Mutating an antibody Fv against a cytokinin phosphoribohydrolase

The target is a cytokinin riboside 5'-monophosphate phosphoribohydrolase from Bacteroidota, possibly a single domain of the full protein. The site combines helical surface with neighbouring loops and a short stretch of strand.

Target sequence: MLHIGIYCSASTHIDPLFRDSAIKLATWMGQQHLTLINGGSNQGLMAIMSRTIQEQGGHSIGVIPKNFKARGWFSPYTDETVFVDDLSERKDVIKERSDVLVAFPGGIGTLDEFFDAWASFNLGFHDKPILLVNINGFYDPLITFLDSLKTARFTHDFLPNPLTIVHSVDACIDYLSERMTRPA

Starting antibody Fv: VH: QVQLVESGGGSVQPGRSLRLSCEASGFTVSDYDMHWVRQPPGKGLEWVSSITRFTGFTAYADSVKGRFTISRDNARNSLYLQMNSLRLEDTAFYYCAKESGKGYVITGELEYWGQGTLVTVSS VL: QSVLTQPPSASGTPGQRVTISCSGSSSDLDDTFVYWYQQLPGTAPKLLIYRDDERASGVPDRFSGSRSGTSASLAISGLRSEDEADYYCAAVLKRPNQPYVFGTGTKVTVL

The two are predicted to dock like this:
């Protein structure tokens, strides 16, 4: 069974396009009885995906710093909760328990998790593939900047490259479907 | 100001049907998880059914599954419970309840309740 | 079948402290919150406590919730005659086809 770590927004102000895309991905994952691993927040796309996967027959795992429970940043609509001491441990547990890491549209926390996953792959701490989901060009400025890092020689031509970029939720689903039929 | 008003209760014989309505004001019904909870006279609360805000996913207590249908109508800002094949044990006050959660905040808290409507099933 | 068990009754005199227990299985209560509802005679239930121990808006601080594992408790200190009511715990369950459960209920009587 494929375990998918999804990094996404917990913002309470979400463009319906990103909400509908998140619901579509989570619905498909639930229907395939897949496991979602995320930060377990009761807010935003993060909460929407966890709840939708549960409704549709999948399994959701939330990885939550212990002090977030007292603050009420913890969704009661998850199937499993893993409590951790801080944000660093949260990122480590999501990477460890996931077979694939997916960055959905989000803010600074999403980008922190995305770059942590990519940098730690480059340093040999894990071998998980990483998918950046560029819905409606949301990440176009980021992708342009990442290209400039290579031009300025701030990045090495390191292989293998863990990163795949897709430009729609349908392409994200196609990518994940192919991985369901491949041995790790 | 949030308000929930149930209607449609009454006395019916076993095997008959009733439709309960819950008219909401002060919020949009489809923006929140909505619940039906019942209480037999002199007894405790029993969760009956819910409909979720994001996908419209419906759930039912085992005791009513296949007989009751929850729905909502955004044009009338109302929640409904269609109750078919009524039984003596369905006799209860029926409450609609609104789960809290501003924006995309999910809580599990039933923060506002209507006054209830009585359904009596007797021969 | 999920069950949250409460004592059927509790009583005290004005000024006393009354506690109400709520217990369930680990499969029902692990990784979720307990909520408490007050139902005054002839009225609809009202949210009292959420997230195990947080008071809802307008609830006096003499009401408090606590949680230890699969056991939760509601305490009423400084008992008053207006506290005579039925009290229910509740939880969100890890079952999408029955996502919510209420406790069996406790009638608090003020002597």
């Amino acid at each position: 069974m494929l375990h998918i770590g999804i990094y996404c927004s917990a913002s309470t102000h979400i463009d319906p396009l990103f909400r509908d895309s998140a619901i579509k991905l989570a619905t498909w994952m639930g229907q395939q009885h897949l496991t979602l691993i995320n930060g377990g927040s009761n807010q935003g796309l993060m909460a929407i995906m966890s709840r939708t996967i549960q409704e549709q027959g999948g399994h959701s795992i939330g990885v939550i710093p212990k002090n977030f429970k007292a603050r009420g940043w913890f969704s009661p609509y998850t199937d499993e909760t893993v409590f951790v001491d801080d944000l660093s441990e949260r990122k480590d547990v999501i990477k460890e328990r996931s077979d694939v890491l997916v960055a959905f549209p989000g803010g600074i926390g999403t980008l922190d998790e995305f770059f942590d996953a990519w940098a730690s792959f480059n340093l040999g701490f894990h071998d998980k593939p990483i998918l950046l989901v560029n819905i409606n060009g949301f990440y176009d400025p980021l992708i342009t900047f990442l290209d400039s890092l290579k031009t300025a020689r701030f990045t090495h031509d390191f292989l293998p490259n863990p990163l795949t970029i897709v430009h729609s939720v349908d392409a994200c689903i196609d990518y994940l479907s192919e991985r369901m039929t491949r041995p790790a | 100001q949030v308000q929930l008003v149930e209607s449609g209760g009454g006395s019916v014989q076993p095997g008959r049907s009733l439709r309960l309505s819950c008219e909401a004001s002060g919020f949009t019904v489809s923006d929140y998880d909505m619940h039906w909870v019942r209480q037999p006279p002199g007894k405790g609360l029993e969760w009956v059914s819910s409909i979720t805000r994001f996908t419209g996913f419906t759930a039912y207590a085992d005791s009513v599954k296949g007989r009751f249908t929850i729905s909502r109508d955004n044009a009338r800002n109302s929640l409904y419970l269609q109750m078919n094949s009524l039984r003596l044990e369905d006799t209860a006050f029926y409450y609609c309840a609104k789960e809290s959660g501003k924006g995309y905040v999910i809580t599990g808290e039933l923060e506002y309740w209507g006054q209830g409507t009585l359904v009596t099933v007797s021969s | 079948q999920s069950v949250l068990t409460q004592p059927p009754s509790a009583s005290g005199t004005p000024g006393q402290r009354v506690t109400i227990s709520c217990s369930g299985s680990s499969s029902d209560l692990d990784d979720t919150f307990v909520y408490w509802y007050q139902q005054l005679p002839g009225t609809a239930p009202k949210l009292l406590i959420y997230r195990d121990d947080e008071r809802a808006s307008g609830v006096p601080d003499r009401f408090s919730g606590s949680r230890s594992g699969t056991s939760a408790s509601l305490a009423i200190s400084g008992l008053r005659s207006e506290d005579e009511a039925d009290y229910y715990c509740a939880a969100v369950l890890k079952r999408p086809n029955q996502p919510y459960v209420f406790g069996t209920g406790t009638k608090v009587t003020v002597l």

Numbering runs sequentially along each chain, not by an antibody scheme. Antibody residues are marked heavy or light, and each mutant is compared with the template, the best design up to that point. All structures and effects come from computational prediction, and none is measured.

What does heavy F57H do in CDR-H2? The modelled interaction gets weaker. Heavy Phe57 lies against target Glu55, whereas the histidine mutant cannot be placed with confidence. A larger, less polar ring may suit this spot, though there are no new contacts to check that against. The template is unchanged.

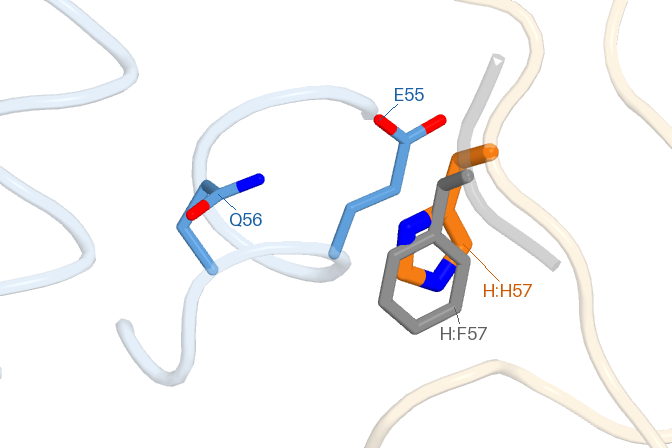
Heavy F57H near target Glu55 and Gln56, with the old side chain gray, the new one orange and target residues blue. Only one of the repeated predictions is pictured each time, with dashes for its possible hydrogen bonds; a bond that most other predictions lack is treated as absent in the text.

How does heavy I106F, in CDR-H3, fare? It outperforms the template in silico. Heavy Ile106 hydrogen bonds through its backbone to target Asn42 and packs against Ala47 and Tyr77. Phenylalanine keeps all this and also reaches target Ile48, while heavy Thr55 gains contact with target Ile23. The broader ring probably covers this hydrophobic patch more fully. This mutant becomes the template.

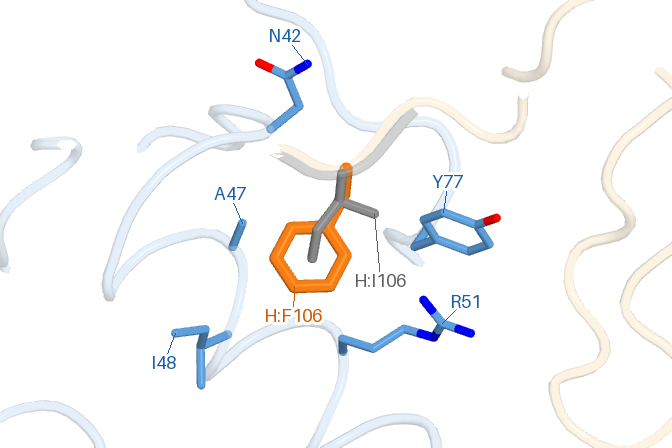
Heavy I106F with target Asn42, Ala47, Ile48, Arg51 and Tyr77.

What follows from heavy Y104F in the same loop? The mutant scores far below the template and is discarded. Heavy Tyr104 rests against target Thr12, Ile14, Arg19 and Ile48, and hydrogen bonds to the backbone of Ile14. Phenylalanine retains the packing and a main-chain bond to target Gly44, but has no hydroxyl and loses the bond to Ile14. That polar anchor seems to matter more than the added contacts of the ring with target Gly44 and of heavy Thr52 with target Glu55.

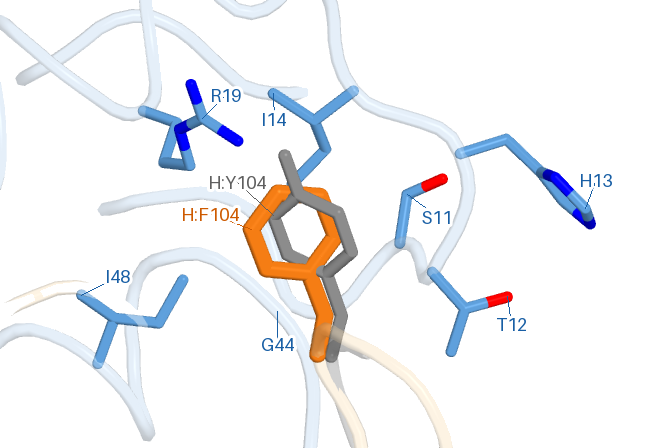
Heavy Y104F with target Thr12, Ile14, Arg19, Gly44 and Ile48.

What is the effect of light D31N in CDR-L1? The mutant scores about level with the template, which stays. Aspartate and asparagine are similar in shape, and both sit against target Thr81. In this setting the negative charge appears to add little.

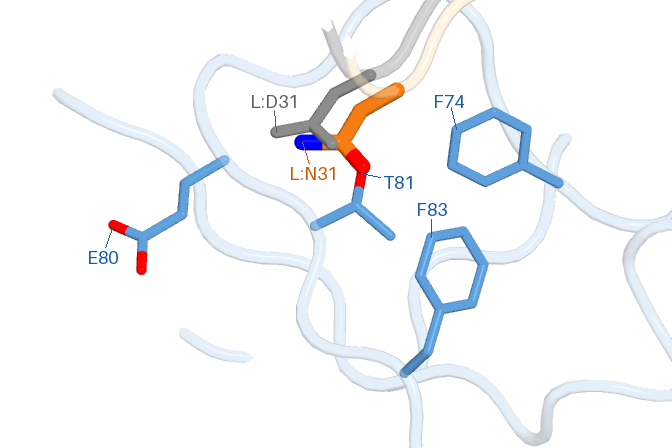
Light D31N beside target Phe74, Glu80, Thr81 and Phe83.

Where does heavy V105H, in CDR-H3, leave the design? It underperforms by a wide margin in silico and is dropped. Heavy Val105 nestles against target Thr12 and Gln43, but the mutant has no reliable modelled placement. Its neighbours on either side both bond to the target backbone, so a bulkier, more polar ring may be hard to fit between them.

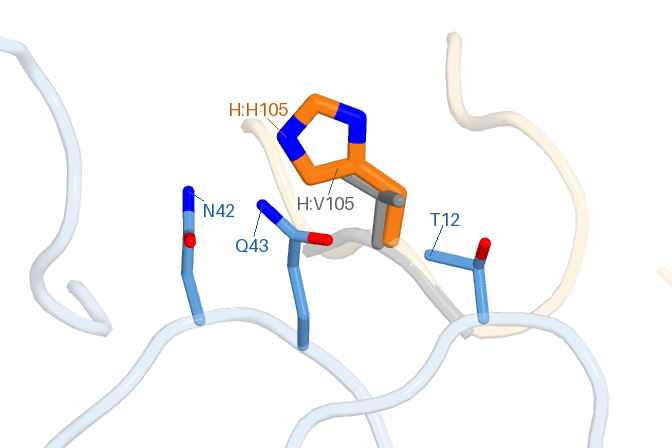
Heavy V105H near target Thr12, Asn42 and Gln43.

And heavy T107N, further along CDR-H3? The modelled interaction gets stronger. Heavy Thr107 only grazes target Asn42, Pro76 and Tyr77, and asparagine just brushes Asn42. Elsewhere, heavy Thr52 and Phe106 come to lie against target Arg51, although heavy Arg53 also nears that like charge. Target Tyr77 loses its hydrogen bond with heavy Glu99 and its contact with light Val92, and heavy Val105 leaves target Gln43. These mixed shifts do not explain the gain. The new template carries heavy I106F and T107N.

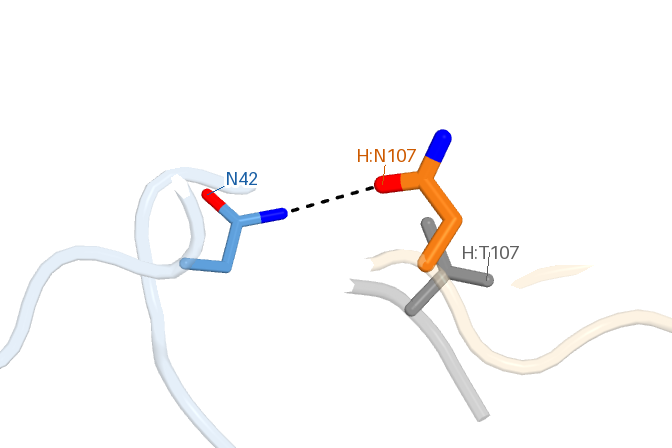
Heavy T107N next to target Asn42.

What happens when heavy Y104F is made on this template? Again the mutant scores far below it. The ring keeps its packing and the backbone still bonds to target Gly44, but the hydrogen bond to the main chain of target Ile14 disappears. A new bond from light Lys94 to target Thr81 evidently does not compensate, and tyrosine stays.

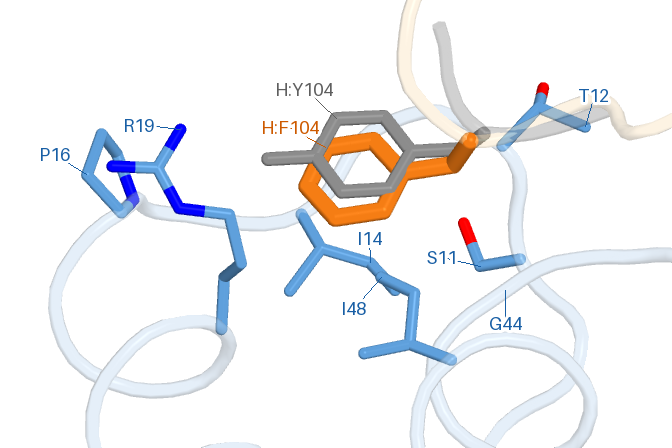
Heavy Y104F with target Thr12, Ile14, Pro16, Arg19, Gly44 and Ile48.

How does light K94N, in CDR-L3, compare? The modelled interaction becomes much weaker, so the mutation is rejected. Light Lys94 hydrogen bonds to both the backbone and side chain of target Thr78. Asparagine bonds to target Gln54 and the backbone of Pro76 and Thr78, but misses the Thr78 side chain, and heavy Phe106 stops packing against target Asn42. The contacts alone hardly account for so large a drop; lysine's reach or positive charge may be what counts.

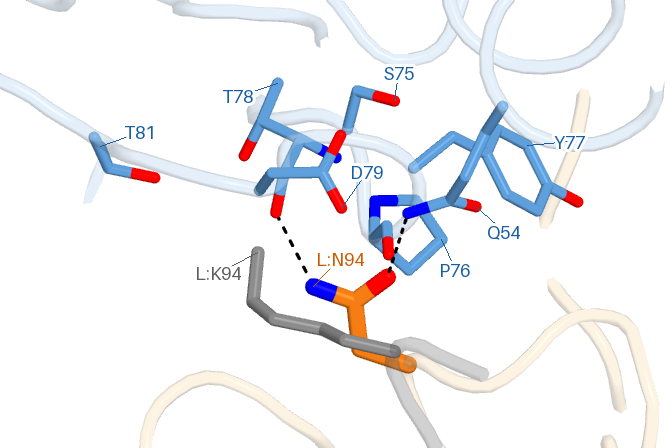
Light K94N among target Gln54, Pro76, Tyr77, Thr78 and Asp79.

What comes of heavy F54L in CDR-H2? This mutant scores above the template. Heavy Phe54 touches target Arg19 and Ile48, whereas leucine settles against Ile23, Ile48 and Arg51. Heavy Thr55 gives up target Ile23 and gains hydrogen bonds to Glu55 and Gln56. Heavy Thr52 moves from target Arg51 to Glu55, and heavy Arg53 no longer sits close to Arg51. The smaller, branched side chain plausibly lets the whole loop seat better on the helices. Heavy F54L joins the template.

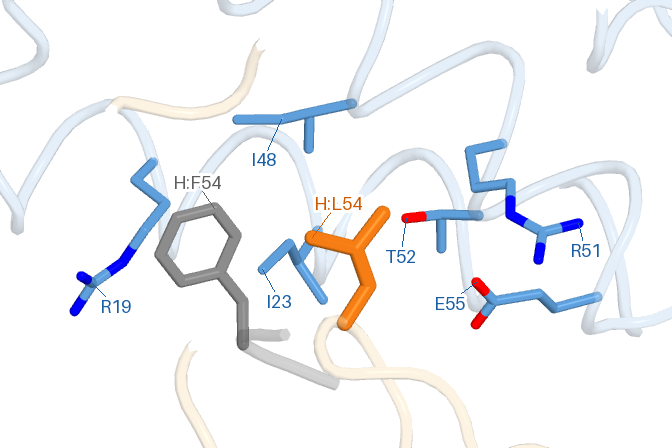
Heavy F54L with target Arg19, Ile23, Ile48, Arg51 and Glu55.

What does light D31N do on the updated template? It underperforms severely in silico and is set aside. Light Asp31 now contacts target Phe83 as well as Thr81, and the asparagine mutant yields no dependable pose. The contacts do not show why a previously neutral mutation is now costly, but tolerance in one background clearly need not carry over to another.

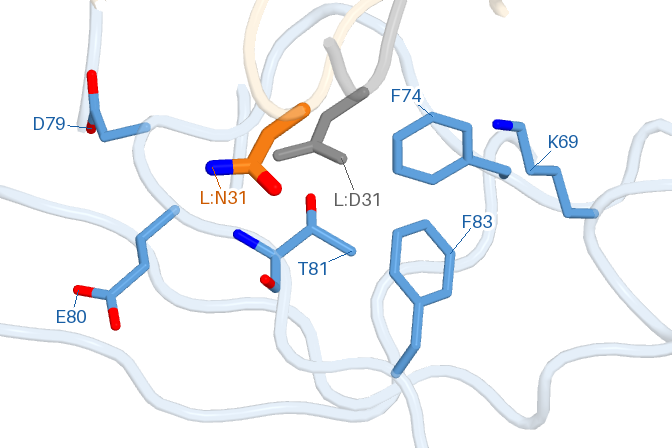
Light D31N near target Lys69, Phe74, Thr81 and Phe83.

How does heavy Y104F behave with heavy Leu54 present? The modelled interaction gets far weaker, and the template stands. Here heavy Tyr104 hydrogen bonds to target Arg19 while packing against Ile14, Arg19 and Ile48. The phenylalanine mutant's position on the target is uncertain. Although tyrosine's partner has changed, the missing hydroxyl remains the likely cause.

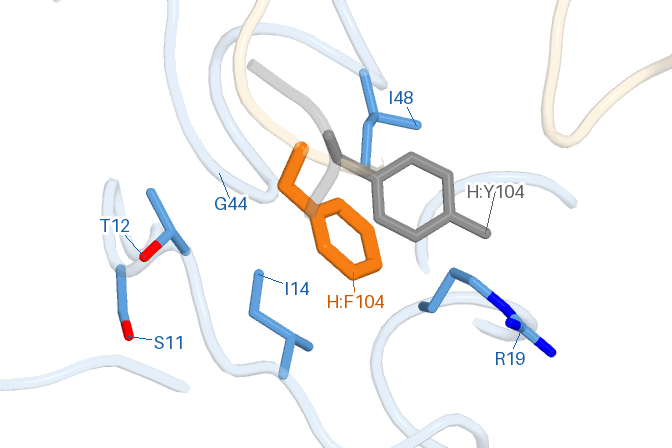
Heavy Y104F with target Thr12, Ile14, Arg19, Gly44 and Ile48.

What about heavy Y104W at the same position? It scores far below the template and is not kept. Tryptophan packs against target Thr12, Arg19, Gly44, Leu45 and Ile48 and preserves the main-chain bond to Gly44, but loses the contact with Ile14 and the hydrogen bond to Arg19. In CDR-H2, heavy Leu54 leaves target Arg51, and heavy Thr55 loses its bond to Gln56 and its backbone bond to Glu55. As with phenylalanine, aromatic surface seems no substitute for a well-placed hydroxyl.

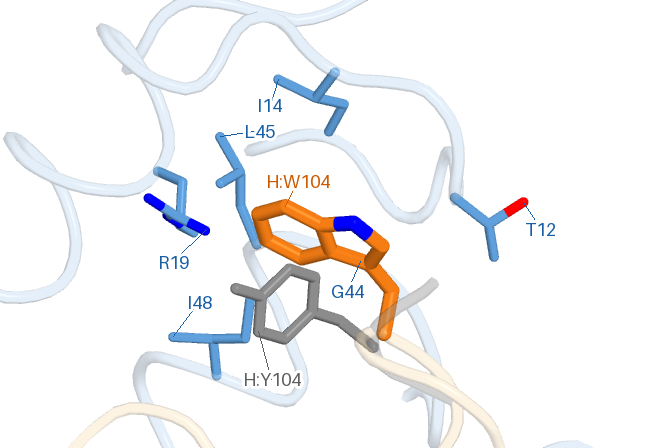
Heavy Y104W with target Thr12, Ile14, Arg19, Gly44, Leu45 and Ile48.

What does heavy T55K bring to CDR-H2? The mutant underperforms markedly in silico, leaving the template as it is. Heavy Thr55 hydrogen bonds to target Glu55 through both backbone and side chain, and also bonds to and packs against Gln56. No trustworthy pose emerges for lysine. A positive charge beside glutamate looks attractive, but a long, flexible chain probably cannot reproduce threonine's short-range bonds.

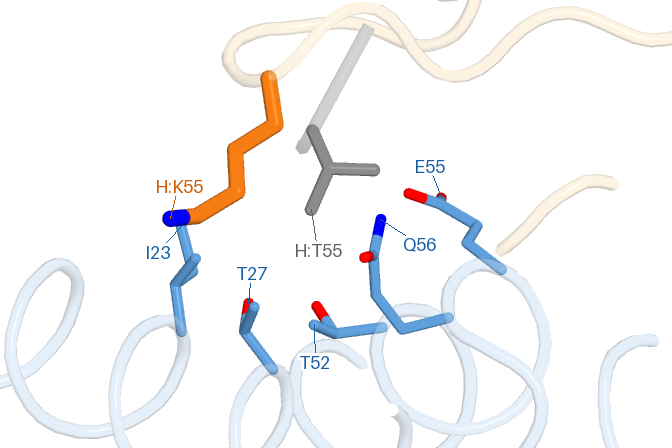
Heavy T55K laid onto the earlier design's pose, near target Ile23, Thr27, Thr52, Glu55 and Gln56.

How does light R51Q, in CDR-L2, turn out? The modelled interaction weakens sharply, so arginine is retained. Light Arg51 only skims target Asn42 and Gly72, while glutamine packs against Gly72 and bonds to its backbone. Across the interface, however, heavy Thr52 and the backbone of heavy Thr55 lose hold of target Glu55, heavy Leu54 leaves target Arg51, and heavy Arg53 approaches that same positive residue. A local gain may thus come at the expense of the overall fit.

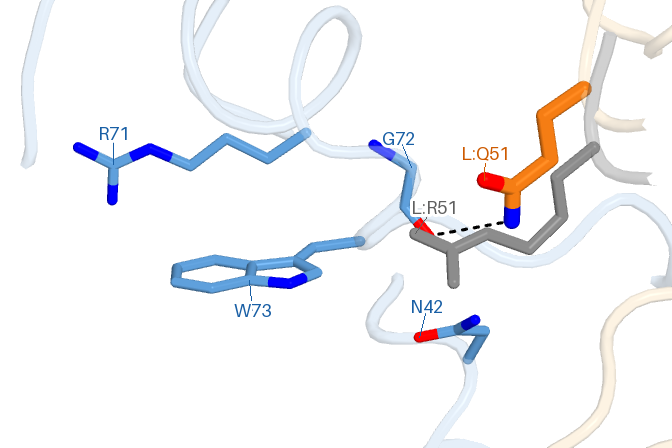
Light R51Q beside target Asn42, Arg71, Gly72 and Trp73.

The best design overall carries heavy F54L, I106F and T107N, with the light chain unchanged. It scores far above the starting antibody, and its predicted interface is moderately confident.

Final antibody Fv: VH: QVQLVESGGGSVQPGRSLRLSCEASGFTVSDYDMHWVRQPPGKGLEWVSSITRLTGFTAYADSVKGRFTISRDNARNSLYLQMNSLRLEDTAFYYCAKESGKGYVFNGELEYWGQGTLVTVSS VL: QSVLTQPPSASGTPGQRVTISCSGSSSDLDDTFVYWYQQLPGTAPKLLIYRDDERASGVPDRFSGSRSGTSASLAISGLRSEDEADYYCAAVLKRPNQPYVFGTGTKVTVL

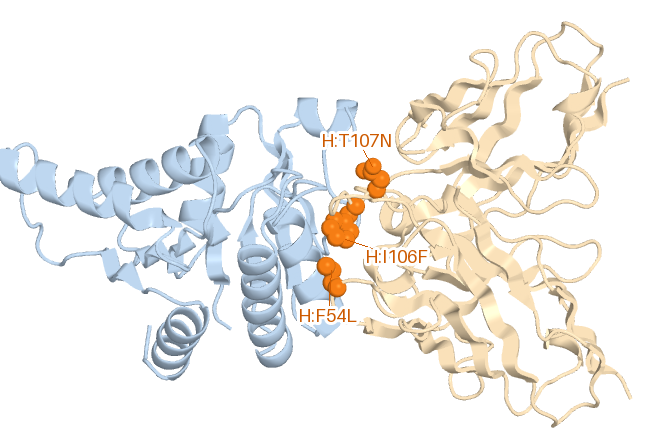
The whole final complex, with the target pale blue, the binder pale orange and side chains that differ from the start as orange spheres.

The predictions favor a CDR-H3 that bonds to the backbone of target Asn42 and Gly44, with tyrosine at heavy 104 for both packing and hydrogen bonding, compact valine at 105, and phenylalanine at 106 over target Ala47, Ile48 and Tyr77. Asparagine is preferred at heavy 107 and bonds to target Asn42 in the final model. In CDR-H2 they favor leucine at 54 against the target's hydrophobic Ile23 and Ile48, short, polar threonine at 55 beside Glu55 and Gln56, and phenylalanine at 57. Heavy Asp33 forms a salt bridge with target Arg51 and heavy Glu99 bonds to target Tyr77, though neither is tested by mutation.

On the light chain, the predictions favor keeping Asp31 by the target strand, Arg51 at the rim and Lys94 at target Thr78. They argue against neutral amides at those positions, histidine at heavy 57 or 105, lysine at heavy 55, and phenylalanine or tryptophan at heavy 104. A new local contact is not enough to recommend a mutation, especially when others across the interface are lost.